A binder for this site on a nuclear transport factor 2 family protein from Actinomycetes had to cover chemically mixed ground: helices in which glycines and aliphatic side chains lay beside glutamates, and a loop offering both an aromatic ring and backbone hydrogen-bonding groups. The binder was a 123-residue nanobody. All structures and binding outcomes described here came from computation, not experiment.

Target sequence: MSTSTVPAIQRWHDLVQSPDTEALRDLLDDDVVFRSPAMYAPKHGKDQAETFLWAALQVLAPTLRYHQEWLDGDSAVLLFTADVNGLEVSGVDIVRWNSADRFTEFTVMIRPLKGLESVVGAIGAQLEAVQ

Starting nanobody: QVQLQESGGGLVQAGGSLRLSCTASGRTSSIKLYGWFRQAPGKEREFVATVMARADITDYADSVKGRFTISRDNAKNTVYLQMNSLKPEDTAVYYCAASLKYLFGIPGRGRYWGQGTQVTVSS

In silico complex, binder last:
Amino acid sequence: MSTSTVPAIQRWHDLVQSPDTEALRDLLDDDVVFRSPAMYAPKHGKDQAETFLWAALQVLAPTLRYHQEWLDGDSAVLLFTADVNGLEVSGVDIVRWNSADRFTEFTVMIRPLKGLESVVGAIGAQLEAVQ
Amino acid sequence: QVQLQESGGGLVQAGGSLRLSCTASGRTSSIKLYGWFRQAPGKEREFVATVMARADITDYADSVKGRFTISRDNAKNTVYLQMNSLKPEDTAVYYCAASLKYLFGIPGRGRYWGQGTQVTVSS
């Protein structure tokens, strides 16, 4: 478990350990930009970002572990691993936050290809289930 | 196996509108994504839009965002592309696509294609 002096990053780590929809909404700026590893266009706004990030937490949080963090001013790269349907994945969360300690950017990149497909499949199923 | 049939292409003047339709048949319950791609002469086929078959999640190429709208009618196994504010640069053969996975855009991966419908935008 990583402990961070950056409030937004610590709140994200707390969410990974104990997912909570209100905590997730409070962490996101109204104008946050979310970038999925599976979609062409970025998603703008808290509602869209919450939809994708909540689904991602349901799929990834049970096995998600962070290994390294690189910080630069108001941004960071967080290296993680997870296991989804028996396939190990590794990836990065690239985040930026504002002076109110809310995320304004959240970009996810994942490798390898088969692992990405497994994650996207599981997230897709989560998104269908809320319909 | 899935079959896709496009319709609605044609000739239109710049600034005009067209609505493309694509009807799916066969094992349509396995489809996870519908999409539209296009190919202009001498160019590679490029992504235009996608929608999940059973959720209101869409994605668009930057070049069409705000002008094109993808939608679907699952009762009719049909996906639509409403194209507004058409430009000569939109001239292409438009292909309907369906995927049994939640991914498009990976070159060389198997997915189902229609035969294509020509859209020509005159200046």
């Amino acid at each position: 478990m990583s402990t961070s002096t950056v409030p937004a990053i610590q709140r994200w780590h707390d969410l990974v350990q104990s997912p909570d929809t209100e905590a997730l909404r409070d962490l996101l700026d109204d104008d946050v930009v979310f970038r999925s590893p599976a979609m062409y266009a970025p998603k703008h706004g808290k509602d869209q970002a919450e939809t994708f990030l909540w689904a991602a937490l349901q799929v990834l949080a049970p096995t998600l572990r962070y290994h390294q963090e690189w910080l630069d001013g108001d941004s960071a790269v967080l290296l993680f691993t997870a296991d989804v349907n028996g396939l190990e994945v590794s990836g990065v969360d690239i985040v930026r936050w504002n002076s109110a300690d809310r995320f304004t950017e959240f970009t996810v990149m994942i490798r390898p290809l088969k692992g990405l497909e497994s994650v996207v499949g599981a997230i897709g199923a989560q998104l269908e289930a809320v319909q | 196996q899935v079959q896709l049939q496009e319709s609605g292409g044609g000739l239109v003047q710049a600034g005009g509108s067209l609505r493309l339709s694509c009807t799916a048949s066969g094992r349509t319950s396995s489809i996870k994504l519908y999409g539209w791609f296009r190919q202009a002469p001498g160019k590679e086929r490029e992504f235009v839009a996608t929608v999940m078959a059973r959720a209101d999640i869409t994605d668009y190429a930057d070049s069409v965002k705000g002008r094109f709208t993808i939608s679907r009618d699952n009762a009719k196994n049909t996906v639509y592309l409403q194209m507004n504010s058409l430009k000569p640069e939109d001239t292409a053969v438009y292909y309907c696509a369906a995927s049994l996975k939640y991914l498009f855009g990976i070159p060389g991966r198997g997915r189902y294609w229609g035969q294509g419908t020509q859209v020509t935008v005159s200046s």

Residues were numbered sequentially along each chain, not by an antibody scheme. In each round, a script mutated the incumbent, the best nanobody so far.

Round 1 introduced L103R in CDR3, where leucine had packed against target Glu117 and Val120. Owing to this mutation, the complex was predicted to weaken greatly, and the starting design stayed. No reliable pose emerged. Although arginine can pair with glutamate, its long, charged side chain probably suited the valine surface poorly.

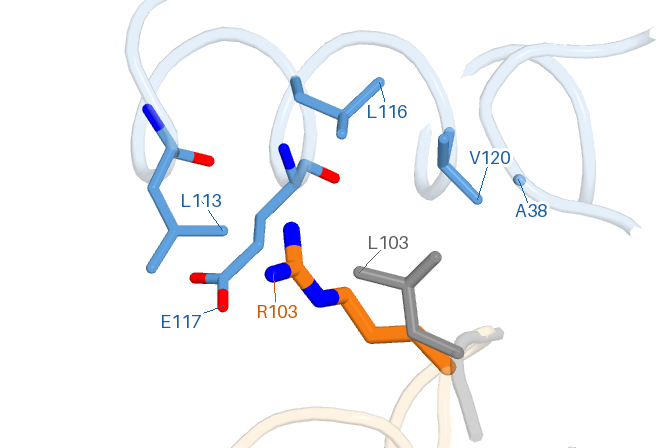
L103R laid onto the earlier pose near target Glu117 and Val120, with the old side chain gray, the new one orange and target residues blue. Dashes in these pictures mark polar contacts in a single prediction; the text counts only contacts that most of the models share.

In round 2, F104N replaced a CDR3 phenylalanine that had no steady target contact. Predicted affinity fell far below the incumbent's, and the variant could not be placed with confidence. The starting contacts did not explain this, though the ring may have supported the loop's shape.

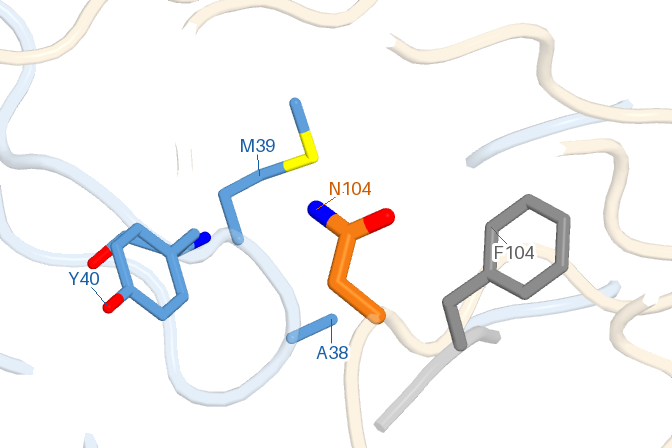
F104N beside target Ala38, Met39 and Tyr40.

Round 3 tested M52Q in CDR2, where methionine lay against target Gly124, Leu127 and Glu128. The variant's modelled engagement faded sharply, leaving no dependable pose. Glutamine has a similar length, but its amide was probably costly to bury against glycine and leucine.

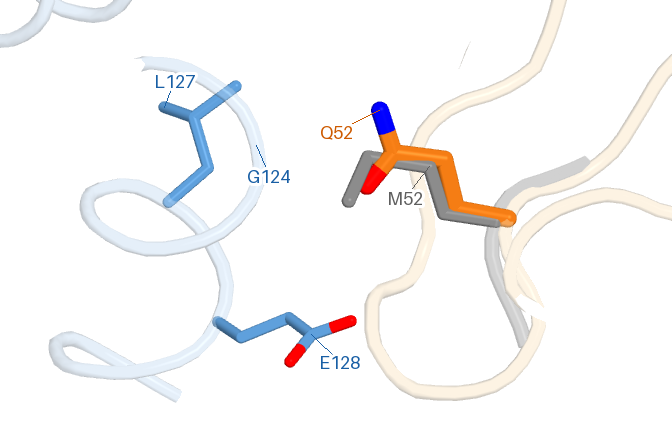
M52Q with target Gly124, Leu127 and Glu128.

Round 4 combined A55L and I57D in CDR2. The alanine had touched target Gln131, and the isoleucine target Met39 and Phe52. With this pair, the modelled complex became much weaker and its geometry uncertain. A carboxylate facing two hydrophobic residues was a plausible cause, but crowding by leucine could not be excluded.

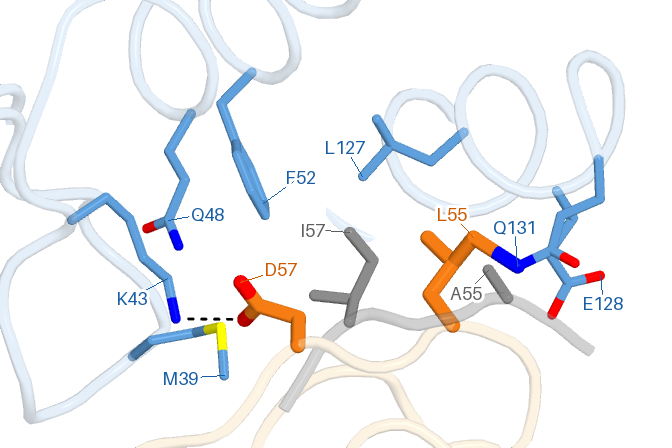
I57D and A55L near target Met39, Phe52 and Gln131.

Round 5 paired R54K with D59M, also in CDR2. The arginine had formed a salt bridge with target Glu128, while the aspartate touched target Met39 and Tyr40 and hydrogen-bonded to the backbone of Tyr40 and Ala41. Expected affinity dropped steeply, and no convincing pose was found. Lysine kept the charge whereas methionine could not replace the carboxylate, which cast suspicion on D59M without isolating it.

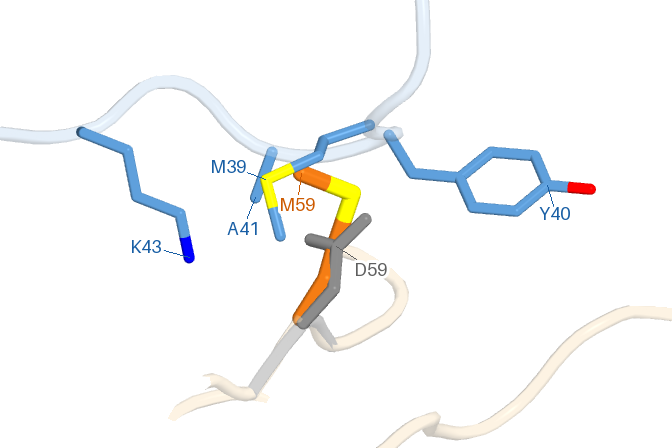
D59M laid onto the earlier pose beside target Met39, Tyr40 and Ala41.

Round 6 applied R54P to the same partner of target Glu128. Engagement was predicted to fade greatly, with no settled binding mode. Proline removed the positive charge and restricted the backbone, and either effect could have been responsible.

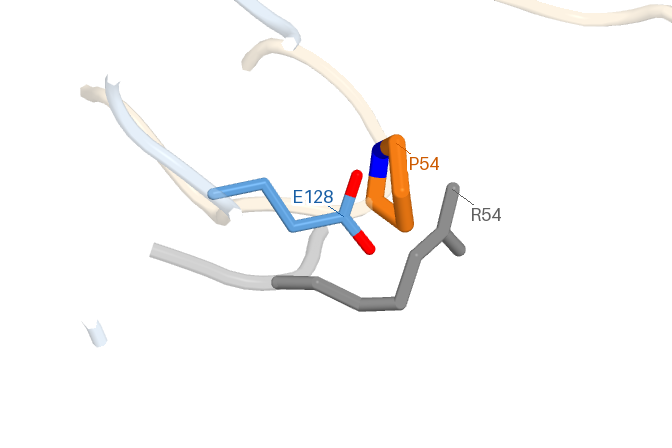
R54P opposite target Glu128.

In round 7, R54I and A55P altered the neighboring residues that met target Glu128 and Gln131. Together they left a far weaker predicted complex of unresolved orientation. Isoleucine could not form the salt bridge, and proline may also have distorted CDR2.

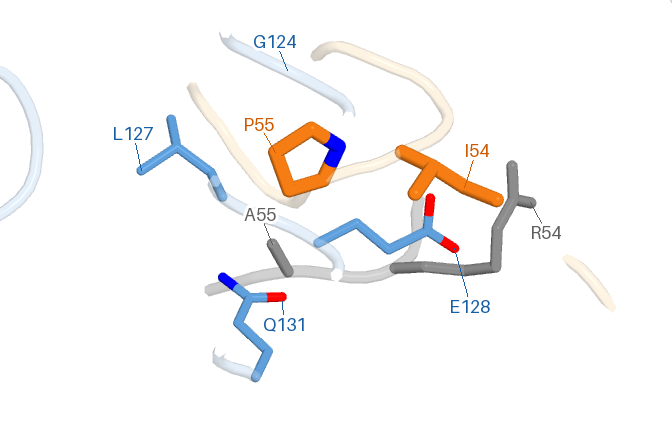
A55P and R54I near target Glu128 and Gln131.

Round 8 brought D59T, L103P and R109L. The aspartate had bonded to the target loop backbone, the leucine had met target Glu117 and Val120, and the CDR3 arginine had no persistent contact. Computed affinity was greatly diminished, and no pose could be trusted. Lost hydrogen bonds or a proline-constrained CDR3 might have accounted for this, but their effects were inseparable.

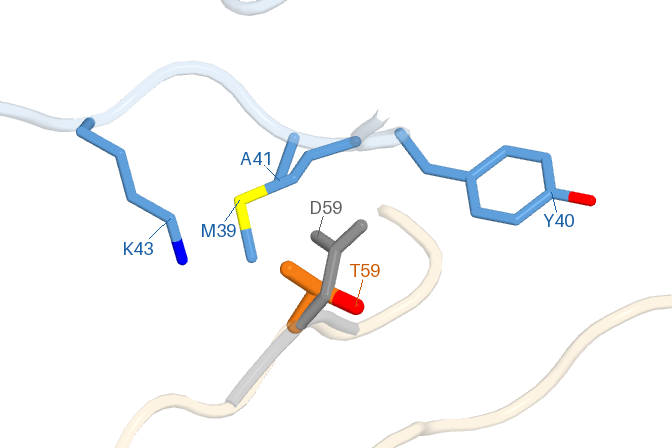
D59T laid onto the earlier pose at target Met39, Tyr40 and Ala41.

Round 9 joined M52R, at the contact with target Gly124, Leu127 and Glu128, to Y102E in CDR3. The tyrosine had covered target Gly121, Gly124 and Glu128, hydrogen-bonding to the last. Predicted engagement declined drastically, without a credible pose. Both mutations put charge on a largely nonpolar patch, and the new glutamate may also have repelled target Glu128.

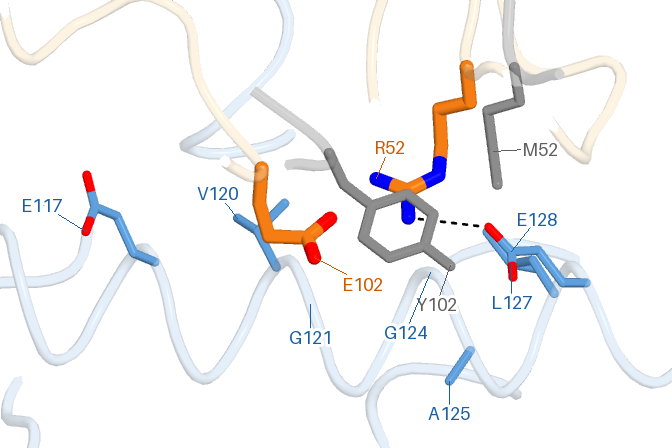
Y102E and M52R around target Gly121, Gly124, Leu127 and Glu128.

Round 10 comprised D59E, Y102I and G105D, changing the aspartate at the target loop, the tyrosine over the target glycines, and a CDR3 glycine with no steady contact. The trio was predicted to weaken the complex severely, and its placement was unreliable. Glutamate may have overreached the backbone groups, or branched isoleucine may have fitted the flat helix face poorly, but no single cause was established.

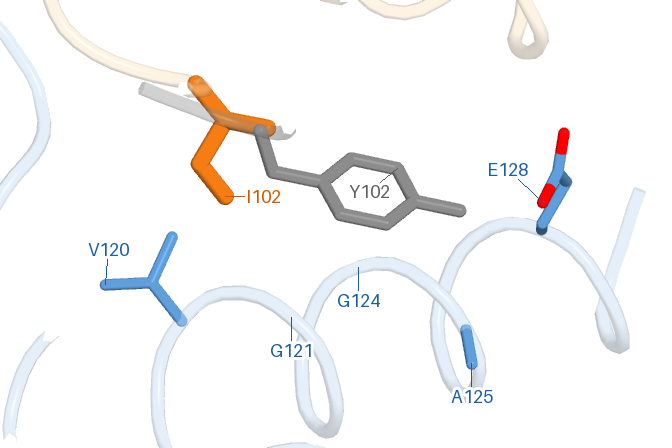
Y102I facing target Gly121, Gly124 and Glu128.

Round 11 examined D59Y alone, replacing the hydrogen-bond partner of target Tyr40 and Ala41. Modelled affinity ended far below the incumbent's, with no well-defined pose. As with the other substitutions here, the likely explanation was that the target backbone suited a short carboxylate.

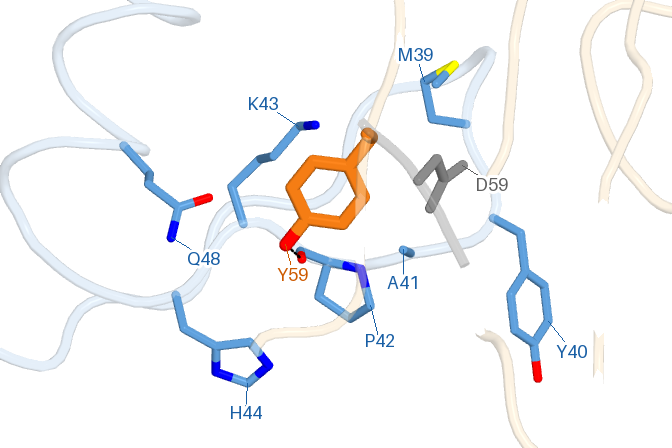
D59Y beside the target loop from Met39 to His44.

In round 12, Y102S replaced the ring lying on target Gly121, Gly124 and Glu128. Predicted engagement faded, though less severely than in the preceding rounds, and the starting design remained the incumbent. The pose was again uncertain. Serine retained a hydroxyl but was probably too small to cover the helix.

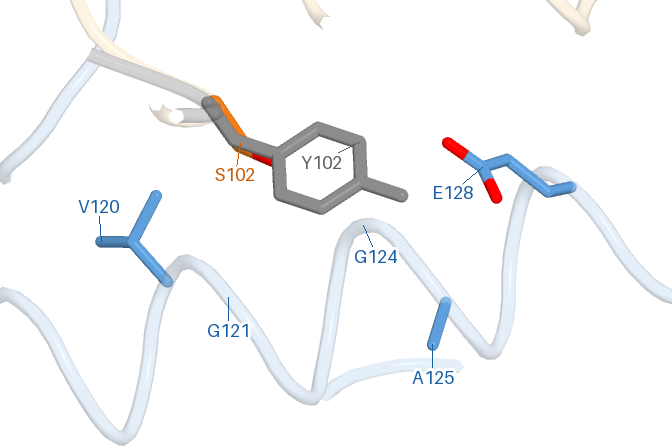
Y102S near target Gly121, Gly124 and Glu128.

Round 13 coupled M52V, at the contact with target Gly124, Leu127 and Glu128, with G105S at the noncontacting glycine. These mutations weakened the computed complex greatly and gave no clear docking arrangement. Valine may have lacked the reach of methionine, although serine could also have contributed.

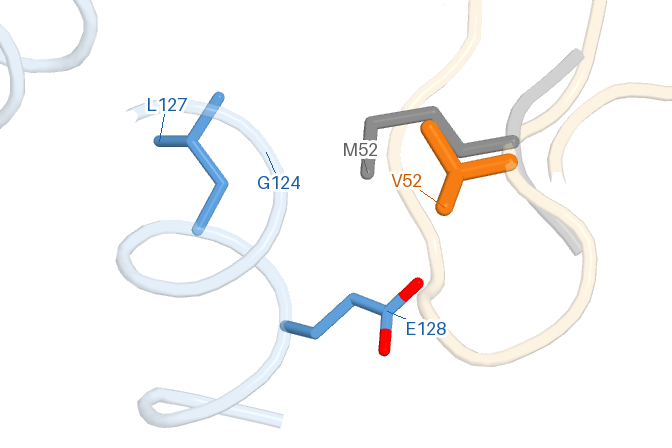
M52V opposite target Gly124, Leu127 and Glu128.

Round 14 tested Y102F, removing only the hydroxyl from the ring that covered the target glycines and hydrogen-bonded to target Glu128. Predicted affinity improved, and this variant became the incumbent. Phenylalanine kept all three packing contacts without the hydrogen bond. Given the serine, glutamate and isoleucine variants, the flat ring appeared to be what mattered: glycines leave a helix surface open to close packing, and the hydroxyl may not have repaid its desolvation.

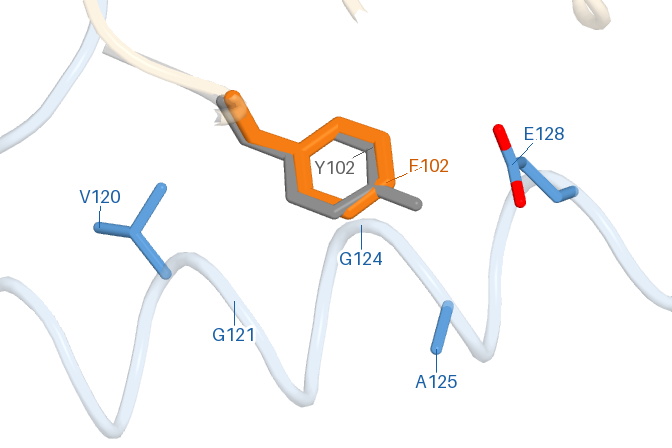
Y102F over target Gly121, Gly124 and Glu128.

Round 15 added M52F, L103T and G105A. In the incumbent, the methionine touched target Gly124 and Leu127, the leucine touched target Ala38, Glu117 and Val120, and the glycine had no steady partner. Modelled engagement intensified, and all three mutations were carried forward.

Binder Phe52 preserved the methionine's contacts. Thr103 left target Glu117, still packed on Ala38 and Val120, and hydrogen-bonded to the Ala38 backbone. Binder Ala105 and framework Phe37 both reached target Tyr40. Binder Ile57 exchanged target Met39 for Leu127 and Gln131, while binder Asp59 lost its packing and hydrogen bond with Tyr40. The added contacts plausibly outweighed the losses, but no mutation could be credited individually.

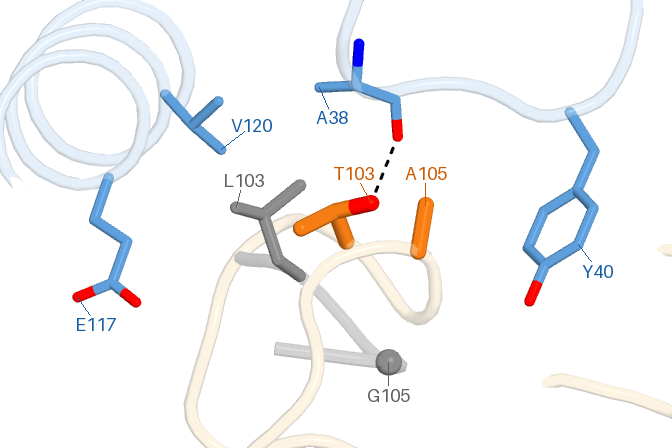
L103T and G105A with target Ala38, Tyr40, Glu117 and Val120.

Round 16 introduced T28I, at a CDR1 position without steady contact, and I106N, where CDR3 isoleucine packed on target Leu116 and Glu117. The complex was predicted to become much weaker, so the incumbent stayed. Binder Ile28 likewise found no partner. Binder Asn106 touched and hydrogen-bonded to target Glu117 but lost Leu116, and binder Thr103 stopped packing on target Ala38. A polar bond was probably poor compensation for hydrophobic packing, although T28I was not tested separately.

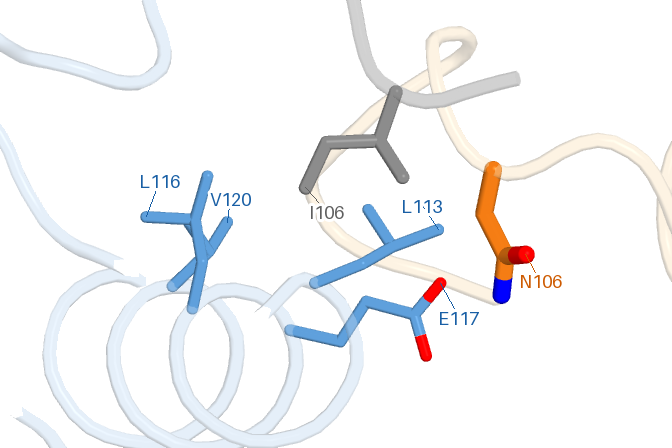
I106N near target Leu113, Leu116, Glu117 and Val120.

Round 17 made R109Y and G110F at two CDR3 positions lacking steady target contacts. Expected affinity rose above the incumbent's, and both were retained. Binder Tyr109 packed on and hydrogen-bonded to target Glu117, whereas Phe110 made no lasting contact.

The pose also shifted. Binder Lys32 in CDR1 gained a salt bridge to target Glu128, and binder Asp59 recovered both interactions with target Tyr40. The contacts of binder Phe37 with target Tyr40, and of binder Ile57 with target Leu127 and Gln131, disappeared. The gain may have come from the tyrosine, a reshaped CDR3, or both.

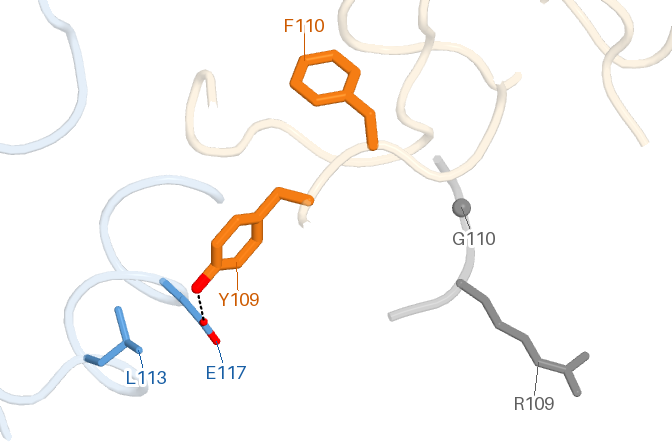
R109Y and G110F near target Leu113 and Glu117, with the old binder laid onto the new pose.

The best design overall carried M52F, Y102F, L103T, G105A, R109Y and G110F. It was predicted to bind far better than the starting nanobody, through a confidently modelled interface.

Final nanobody: QVQLQESGGGLVQAGGSLRLSCTASGRTSSIKLYGWFRQAPGKEREFVATVFARADITDYADSVKGRFTISRDNAKNTVYLQMNSLKPEDTAVYYCAASLKFTFAIPGYFRYWGQGTQVTVSS

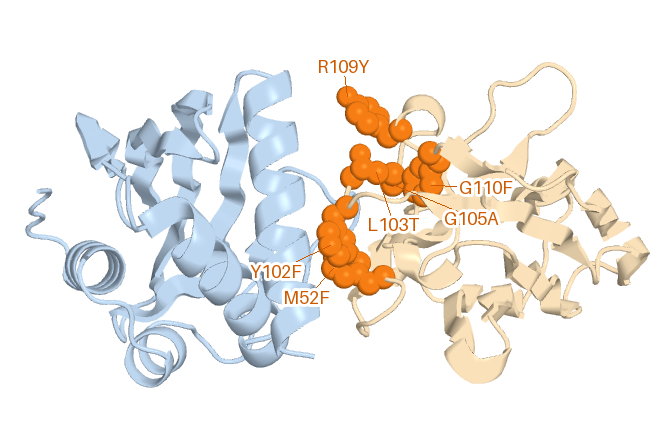
The whole final complex, with the target pale blue, the binder pale orange and side chains differing from the start shown as orange spheres.

The predictions favored broad hydrophobic side chains against the target's helical surface. In the final model, binder Phe102 covered target Gly124, Ala125 and Glu128, and binder Phe52 met target Gly124 and Leu127. Binder Phe104, initially without steady contact, packed on target Ala38, Leu113, Leu116, Glu117 and Val120. Binder Phe47 lay on target Tyr40, and binder Ile57 on target Met39 and Phe52.

Polar contacts were favored at particular points: a short carboxylate at binder position 59 for the backbone of target Tyr40 and Ala41, positive charges at 32 and 54 for target Glu128, and tyrosine at 109 for target Glu117. The binder backbone at 56 and 58 added hydrogen bonds to target Gln131 and Lys43, respectively.

With the caveat that many mutations were tested only in combination, the predictions argued against replacing Asp59 or Arg54, placing polar or charged side chains at binder positions 52, 57, 102, 104 or 106, and introducing proline into the contacting loops. Position 103 accommodated a small threonine but not arginine.